# Mutations in an antibody Fv against a NIPSNAP domain-containing protein

The starting design is an antibody Fv that sits against a helical stretch of a NIPSNAP domain-containing protein. The structures and binding effects described here, however plausible, are computed rather than measured.

Target: MLHQLRIYEIFERNKAAFHARFRDHAARIMARHGFKIVAMWETRSATRTEFAYILAWPDAETKAARWASFMADPEWTEIKRVTAIEHGDLVGAIEDRLMVLTDYSPRL

Starting design: VH: QVQLQQWGAGLLKPSETLSLTCAVYGGSSKNVYLSWIRQPPGKGLEWIGEINQDGAANYNPSLKSRVTMSVDTSKNQFSLKVSSVTAADTAVYFCARKQVINFDEDVWGKGTTVTVSS VL: QSVLTQPPSASGTPGQRVSISCSGSSSNIGKGVVWWYQQLPGTAPKLLIFGKNKRPSGVPDRFSGSKSGTSASLAISGLRSEDEADYYCAAFDLSILAYVFGTGTKVTVL

The predicted pose of the binder on its target:
Amino acid sequence: MLHQLRIYEIFERNKAAFHARFRDHAARIMARHGFKIVAMWETRSATRTEFAYILAWPDAETKAARWASFMADPEWTEIKRVTAIEHGDLVGAIEDRLMVLTDYSPRL
Amino acid sequence: QVQLQQWGAGLLKPSETLSLTCAVYGGSSKNVYLSWIRQPPGKGLEWIGEINQDGAANYNPSLKSRVTMSVDTSKNQFSLKVSSVTAADTAVYFCARKQVINFDEDVWGKGTTVTVSS
Amino acid sequence: QSVLTQPPSASGTPGQRVSISCSGSSSNIGKGVVWWYQQLPGTAPKLLIFGKNKRPSGVPDRFSGSKSGTSASLAISGLRSEDEADYYCAAFDLSILAYVFGTGTKVTVL
């Protein structure tokens, strides 16, 4: 079991559109491609607003395959196109960390 | 500036395979799709499909069984194949580059005339 | 096969306003972006309008677009002889996961 931490830079000027897109579209399309979302957070650092979420994967091969199929999804591609036209870029920098749960951690 | 050049065989017999190539010069390679669109003589436009530089393709369902798109990333060349052609496939074939992030840019090739003999 | 419906022709005299309708469905125009293309005789199509009336660089502001429900419209104000061309709408259809073009409208300047 692997966990993947994703941290998106998001922007106060249009974060309502970001959350709407993730809530109403990205989450269900991710589920269609076999993504398992553990949890999702909004947070702030000293310099920016962030959206963080954790994915659970059985192995790295499955992670790579499911990410490829999600990123190629024609519905998702069109939704990104529409929202960029209407609101500009919703996501800035992306941080991505592959993690292994420690044996003393609570179960997720 | 982005430029597209396209080439391929223009005269085919029924049942042959149409093969066209589109080369992309300049521009960003990120978040780019290359589309193929055709126009029969005196008729309207029909979307054939699109492909990105990773080779992920989406095809018009009416043509999907006969269409294959591919990319040679080392040459920045995109290919269209249409198998089992008939006279109904006679058209001008255009390639067009769309960039997802820069939506006010849309660049088309000049077109390749393909005639399928009856 | 899904298709967007346009009138086959439209005409006007120089200086007039011409509008071209594009009728679709809840799975295409109703859910997404409408694209408008101009095709001058013997040339490749050129993008005129996308989104909520956005124009690429070099497209005059006398071209405008609108969308309501499952229909869209292209307007050409101050009609000029150089506007004589074929015009196509396009939209992505979510039910078939493909782009669909309109049937096309020939604009004639009288």

HC and LC mark the binder's heavy and light chains, each numbered sequentially. LC V33, W35, F50 and K54 and HC F103 surround target I85. LC F92, L94 and L97 together cover target P74, E75 and E78, while LC Y99 hydrogen-bonds to target E78 and R81. HC Y33 rests on target T77, and HC N58 on target P74.

## LC F92Y

When LC F92Y is introduced into the starting design, predicted binding is greatly weakened. The phenylalanine lies against target P74 and E78, whereas the mutant has no reliable placement. The added hydroxyl may be hard to accommodate.

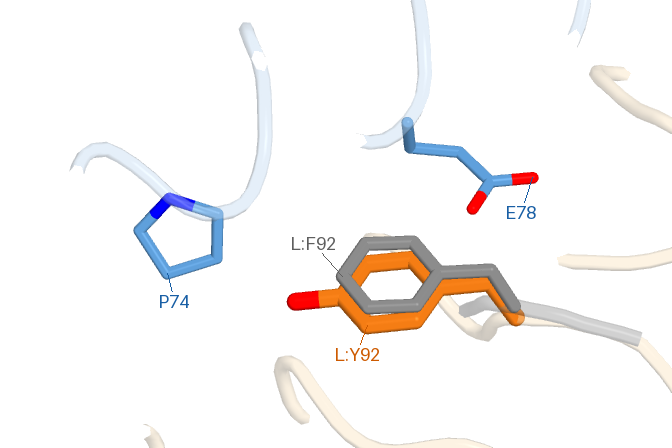
LC F92Y on the earlier pose near target P74 and E78, with the old side chain gray, the new orange and target residues blue. Throughout, dashed lines are the polar contacts of just the one model drawn; the text follows the consensus of the predictions, so the two can differ.

## LC F92H

For LC F92H, the predicted verdict is strongly unfavorable. A smaller, more polar ring replaces the one against target P74 and E78, and no dependable pose emerges. The starting design remains the current lead.

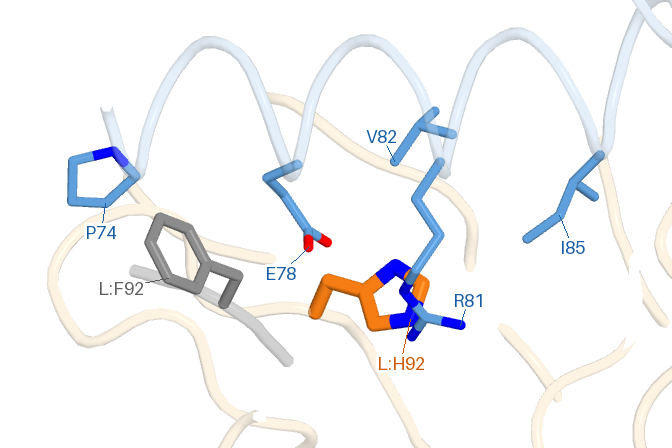
LC F92H with target P74, E78, R81, V82 and I85.

## HC N31R, A56L and I101L

The mutant combining HC N31R, A56L and I101L is predicted to be a far better binder and becomes the current lead. The original residues make little or no target contact. Now HC R31 forms a salt bridge with target D89, HC L56 reaches target A72, and HC L101 fits against target A84, G88 and D89, where the helix gives way to a loop.

HC Y33, HC V100 and LC F50 gain contact with target R81, I85 and V82, respectively, while LC V33 loses its packing and LC K54 its hydrogen bond. This mutant alone cannot apportion the credit.

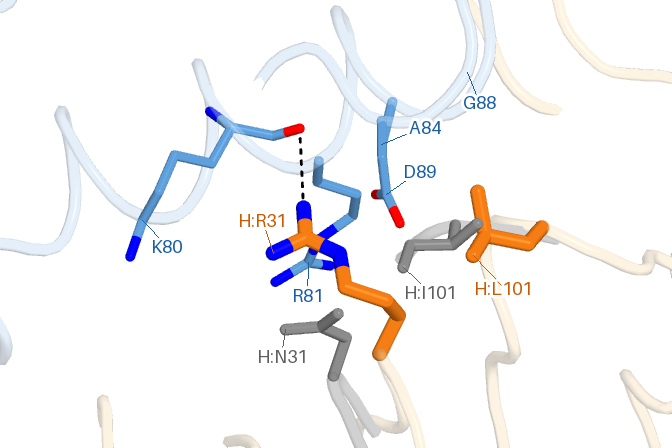
HC I101L and N31R, with the old binder on the new pose, near target K80, R81, A84, G88 and D89.

## HC L101I

The HC L101I reversion severely hurts predicted binding. Leucine's packing against target A84, G88 and D89 gives way to an uncertain pose. Leucine therefore matters in this background, probably through shape, since isoleucine is equally large but branches nearer the backbone.

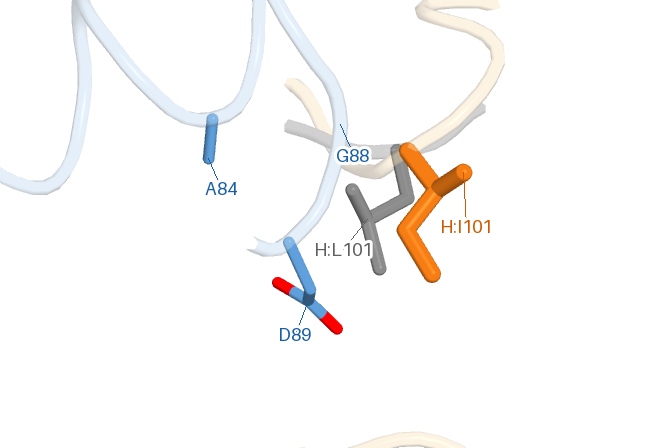
HC L101I on the earlier pose, with target A84, G88 and D89.

## HC K98N with LC V33I and F50H

When HC K98N, LC V33I and LC F50H enter together, modelled binding falls sharply. In the current lead, HC K98 lies near the like-charged target R81, LC V33 grazes target V82 and E86, and LC F50 covers target V82 and I85. The mutant cannot be placed reliably. Histidine may suit that nonpolar patch poorly, but no mutation is isolated.

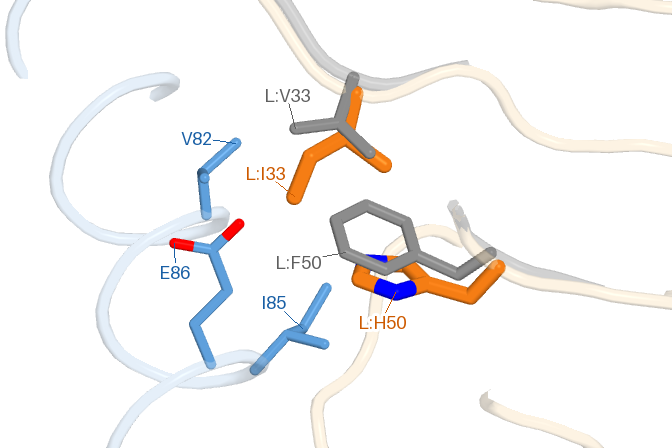
LC F50H and V33I on the earlier pose, with target V82, I85 and E86.

## HC D54E

For HC D54E, the computed verdict is neutral. Neither acidic side chain engages the target consistently, and aspartate stays.

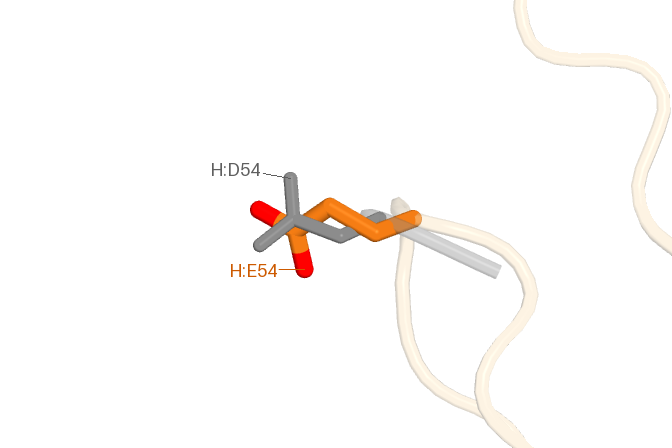
HC D54E, with no target residue close enough to draw.

## LC L94F

The LC L94F mutant is predicted to bind better and becomes the current lead. Leucine touches target E75 alone, while phenylalanine also reaches target E78 and I79, suggesting a benefit from covering more of the helix.

LC V33 regains target V82 and I85, and LC K54 recovers its hydrogen bond to the target I85 backbone. HC V100, LC F50 and LC Y99 lose packing against target I85, V82 and R81, respectively.

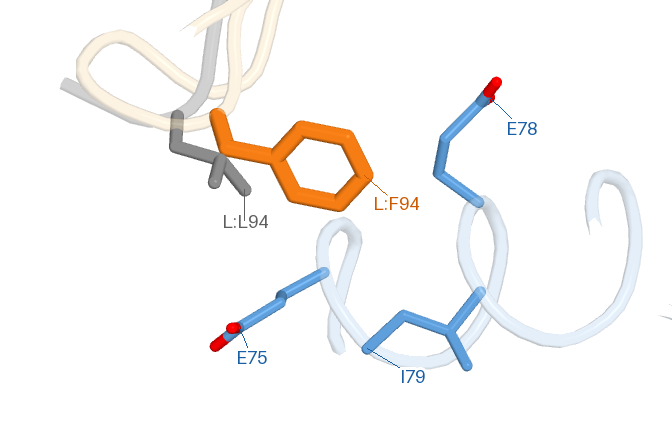
LC L94F with target E75, E78 and I79.

## HC L34W

The HC L34W mutation is neutral for predicted binding and is not kept. Despite its bulk, tryptophan makes no lasting target contact, and neither does leucine.

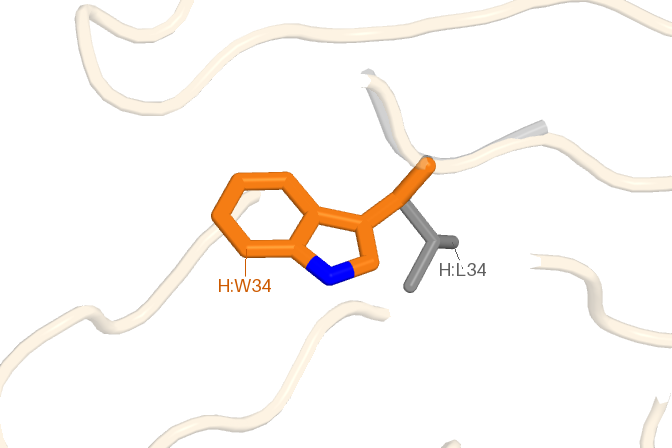
HC L34W, with no target residue near enough to show.

## HC K98W

When HC K98W is introduced, predicted binding is essentially unchanged, and lysine stays. Both side chains press against target R81. Tryptophan removes the neighboring positive charge, but its bulk may offset that relief.

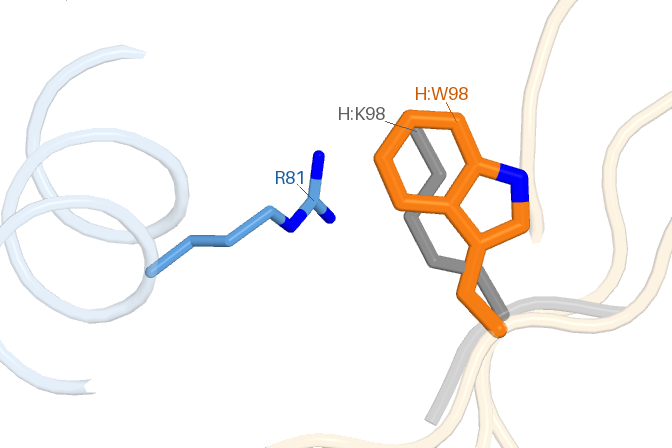
HC K98W with target R81.

## HC R31N and K98F with LC Y99R

For HC R31N, HC K98F and LC Y99R together, the predicted verdict is unfavorable. HC N31 gives up the salt bridge to target D89, and HC F98 lacks lysine's contact with target R81. LC R99 trades tyrosine's hydrogen bonds for a salt bridge to target E78, but brings positive charge close to target R81.

LC V33 also loses target I85, and LC F94 loses target I79. Any of these changes could contribute, and none is carried forward.

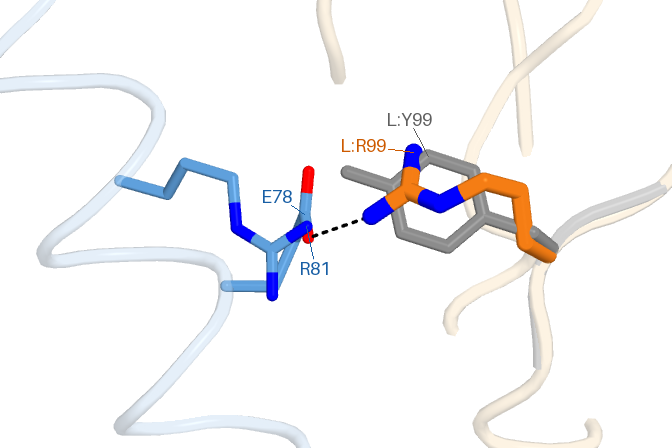
LC Y99R with target E78 and R81.

## HC K98G

The HC K98G mutant is modelled as a better binder and becomes the current lead. Glycine makes no steady target contact, removing both charge and bulk beside target R81. Since tryptophan is neutral here, the benefit may depend on extra room or backbone freedom, beyond charge removal alone. Elsewhere, HC L101 regains contact with target G88, and HC Y33 leaves target T77.

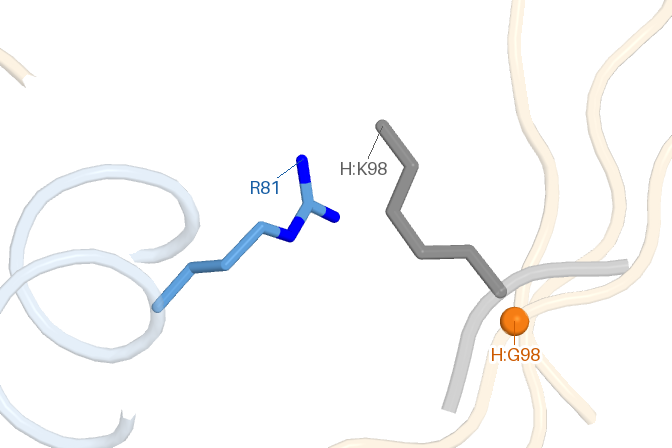
HC K98G with target R81.

## LC K54L

The LC K54L mutation greatly hurts predicted binding. Lysine hydrogen-bonds to the target I85 backbone, whereas leucine only brushes that residue. Its side chain has no donor, which plausibly explains the loss.

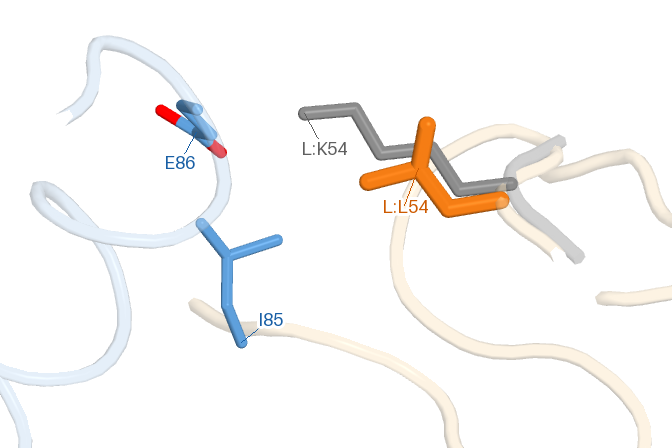
LC K54L with target I85 and E86.

## LC L97F

When LC L97F is introduced, computed binding is much weaker. Leucine fits against target P74 and E75, but the mutant finds no convincing pose. This end of the helix may lack room for a rigid ring.

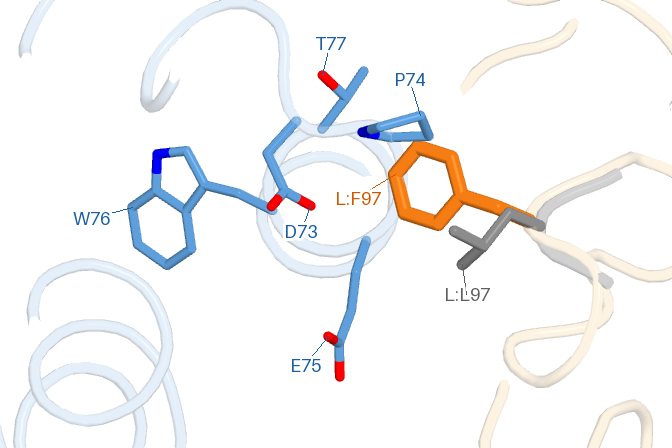
LC L97F on the earlier pose, with target D73, P74, E75, W76 and T77.

## HC Y33D and L56M with LC K54Y

For HC Y33D, HC L56M and LC K54Y together, the modelled verdict is strongly unfavorable. The binder shifts. HC D33 loses tyrosine's contact with target R81, HC M56 meets target D24 instead of A72, and LC Y54 lies against target K36 instead of bonding to I85.

The HC R31 salt bridge disappears, as does HC L101 packing against target A84 and G88. The new contacts apparently fail to compensate, though no single mutation can be blamed.

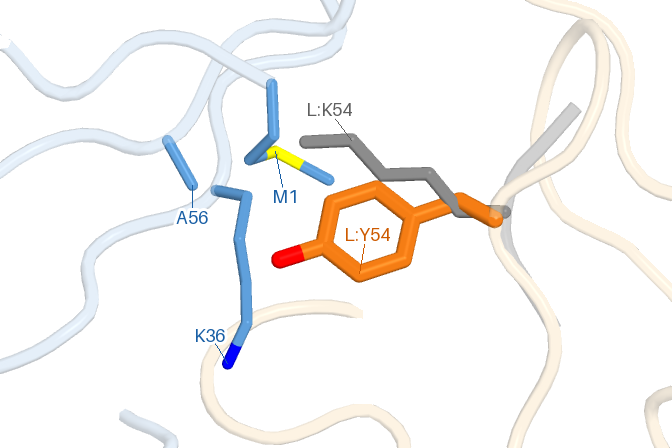
LC K54Y, with the old binder on the new pose, near target M1, K36 and A56.

## LC F92R

The LC F92R mutant is predicted to bind far worse than the current lead. Phenylalanine rests against target E78. Arginine could in principle pair with that glutamate, yet no reliable pose results, suggesting that nonpolar packing matters more here.

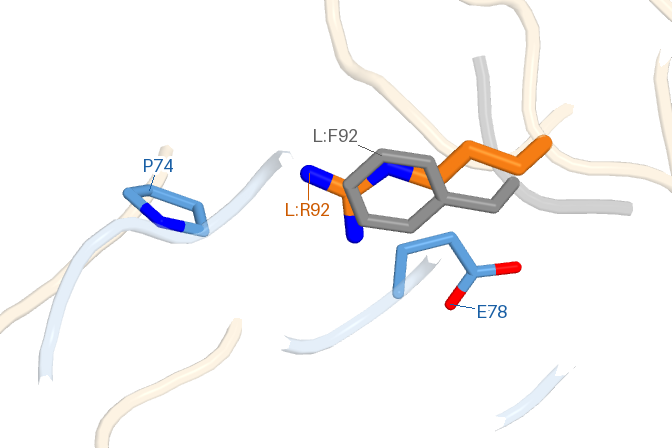
LC F92R with target P74 and E78.

## HC Y33S

The HC Y33S mutation hurts predicted binding. Serine loses the ring's contact with target R81. Although HC F103 now touches that arginine, HC R31 loses its salt bridge to target D89, and HC L101 leaves target A84 and G88. Tyrosine may help hold the heavy chain against the target loop.

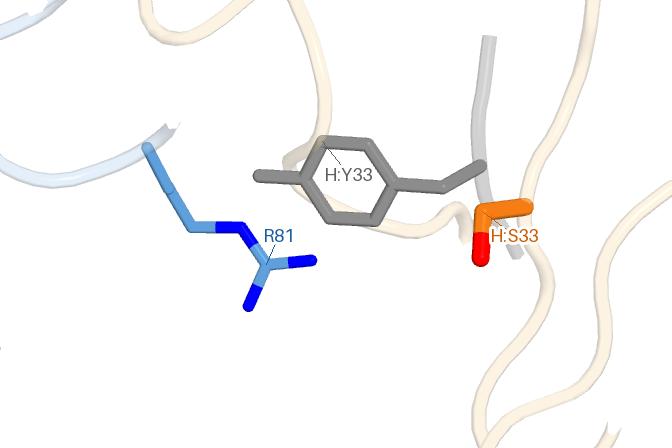
HC Y33S with target R81.

## LC F92V

When LC F92V is introduced, predicted binding drops steeply, and the current lead stands. The ring against target E78 is gone and the pose is uncertain. Together with tyrosine, histidine and arginine, valine suggests that this site needs both phenylalanine's size and its nonpolar character.

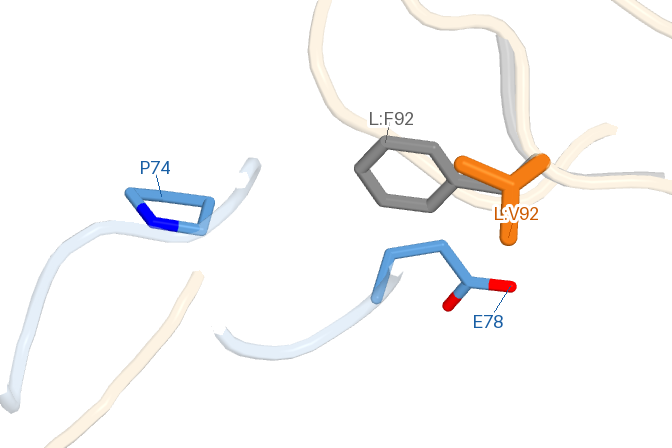
LC F92V on the earlier pose, with target P74 and E78.

## The final design and the target's preferences

The best design carries HC N31R, A56L, K98G and I101L with LC L94F. It is predicted to bind far better than the start, with a confidently modelled interface.

Final design: VH: QVQLQQWGAGLLKPSETLSLTCAVYGGSSKRVYLSWIRQPPGKGLEWIGEINQDGLANYNPSLKSRVTMSVDTSKNQFSLKVSSVTAADTAVYFCARGQVLNFDEDVWGKGTTVTVSS VL: QSVLTQPPSASGTPGQRVSISCSGSSSNIGKGVVWWYQQLPGTAPKLLIFGKNKRPSGVPDRFSGSKSGTSASLAISGLRSEDEADYYCAAFDFSILAYVFGTGTKVTVL

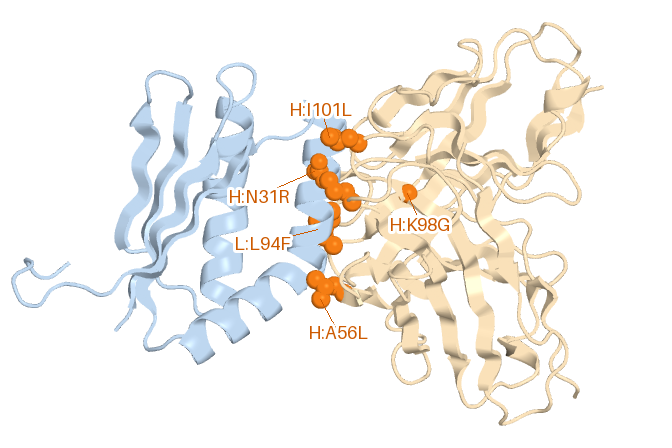
The final complex, with the target pale blue, the binder pale orange and side chains that differ from the start as orange spheres.

The predictions favor closely fitted nonpolar side chains along the target helix: phenylalanine at LC 92 and 94 and leucine at LC 97, together covering target P74, E75, E78 and I79. Target I85 remains enclosed by LC V33, W35 and F50 and HC F103. Leucine at HC 101 suits the adjoining loop, and tyrosine at HC 33 suits target R81.

Among polar contacts, the predictions favor lysine at LC 54 as a donor to the target I85 backbone. The final model also pairs HC R31 with target D89, HC E50 with target R81, and LC Y99 with target E78 and R81. These contacts, like that of HC L56 with target A72, are not tested individually.

At HC 98, the predictions prefer glycine to lysine or tryptophan. They disfavor replacing LC F92, putting a ring at LC 97, moving the branch of HC L101, shortening HC Y33 or removing the donor at LC 54.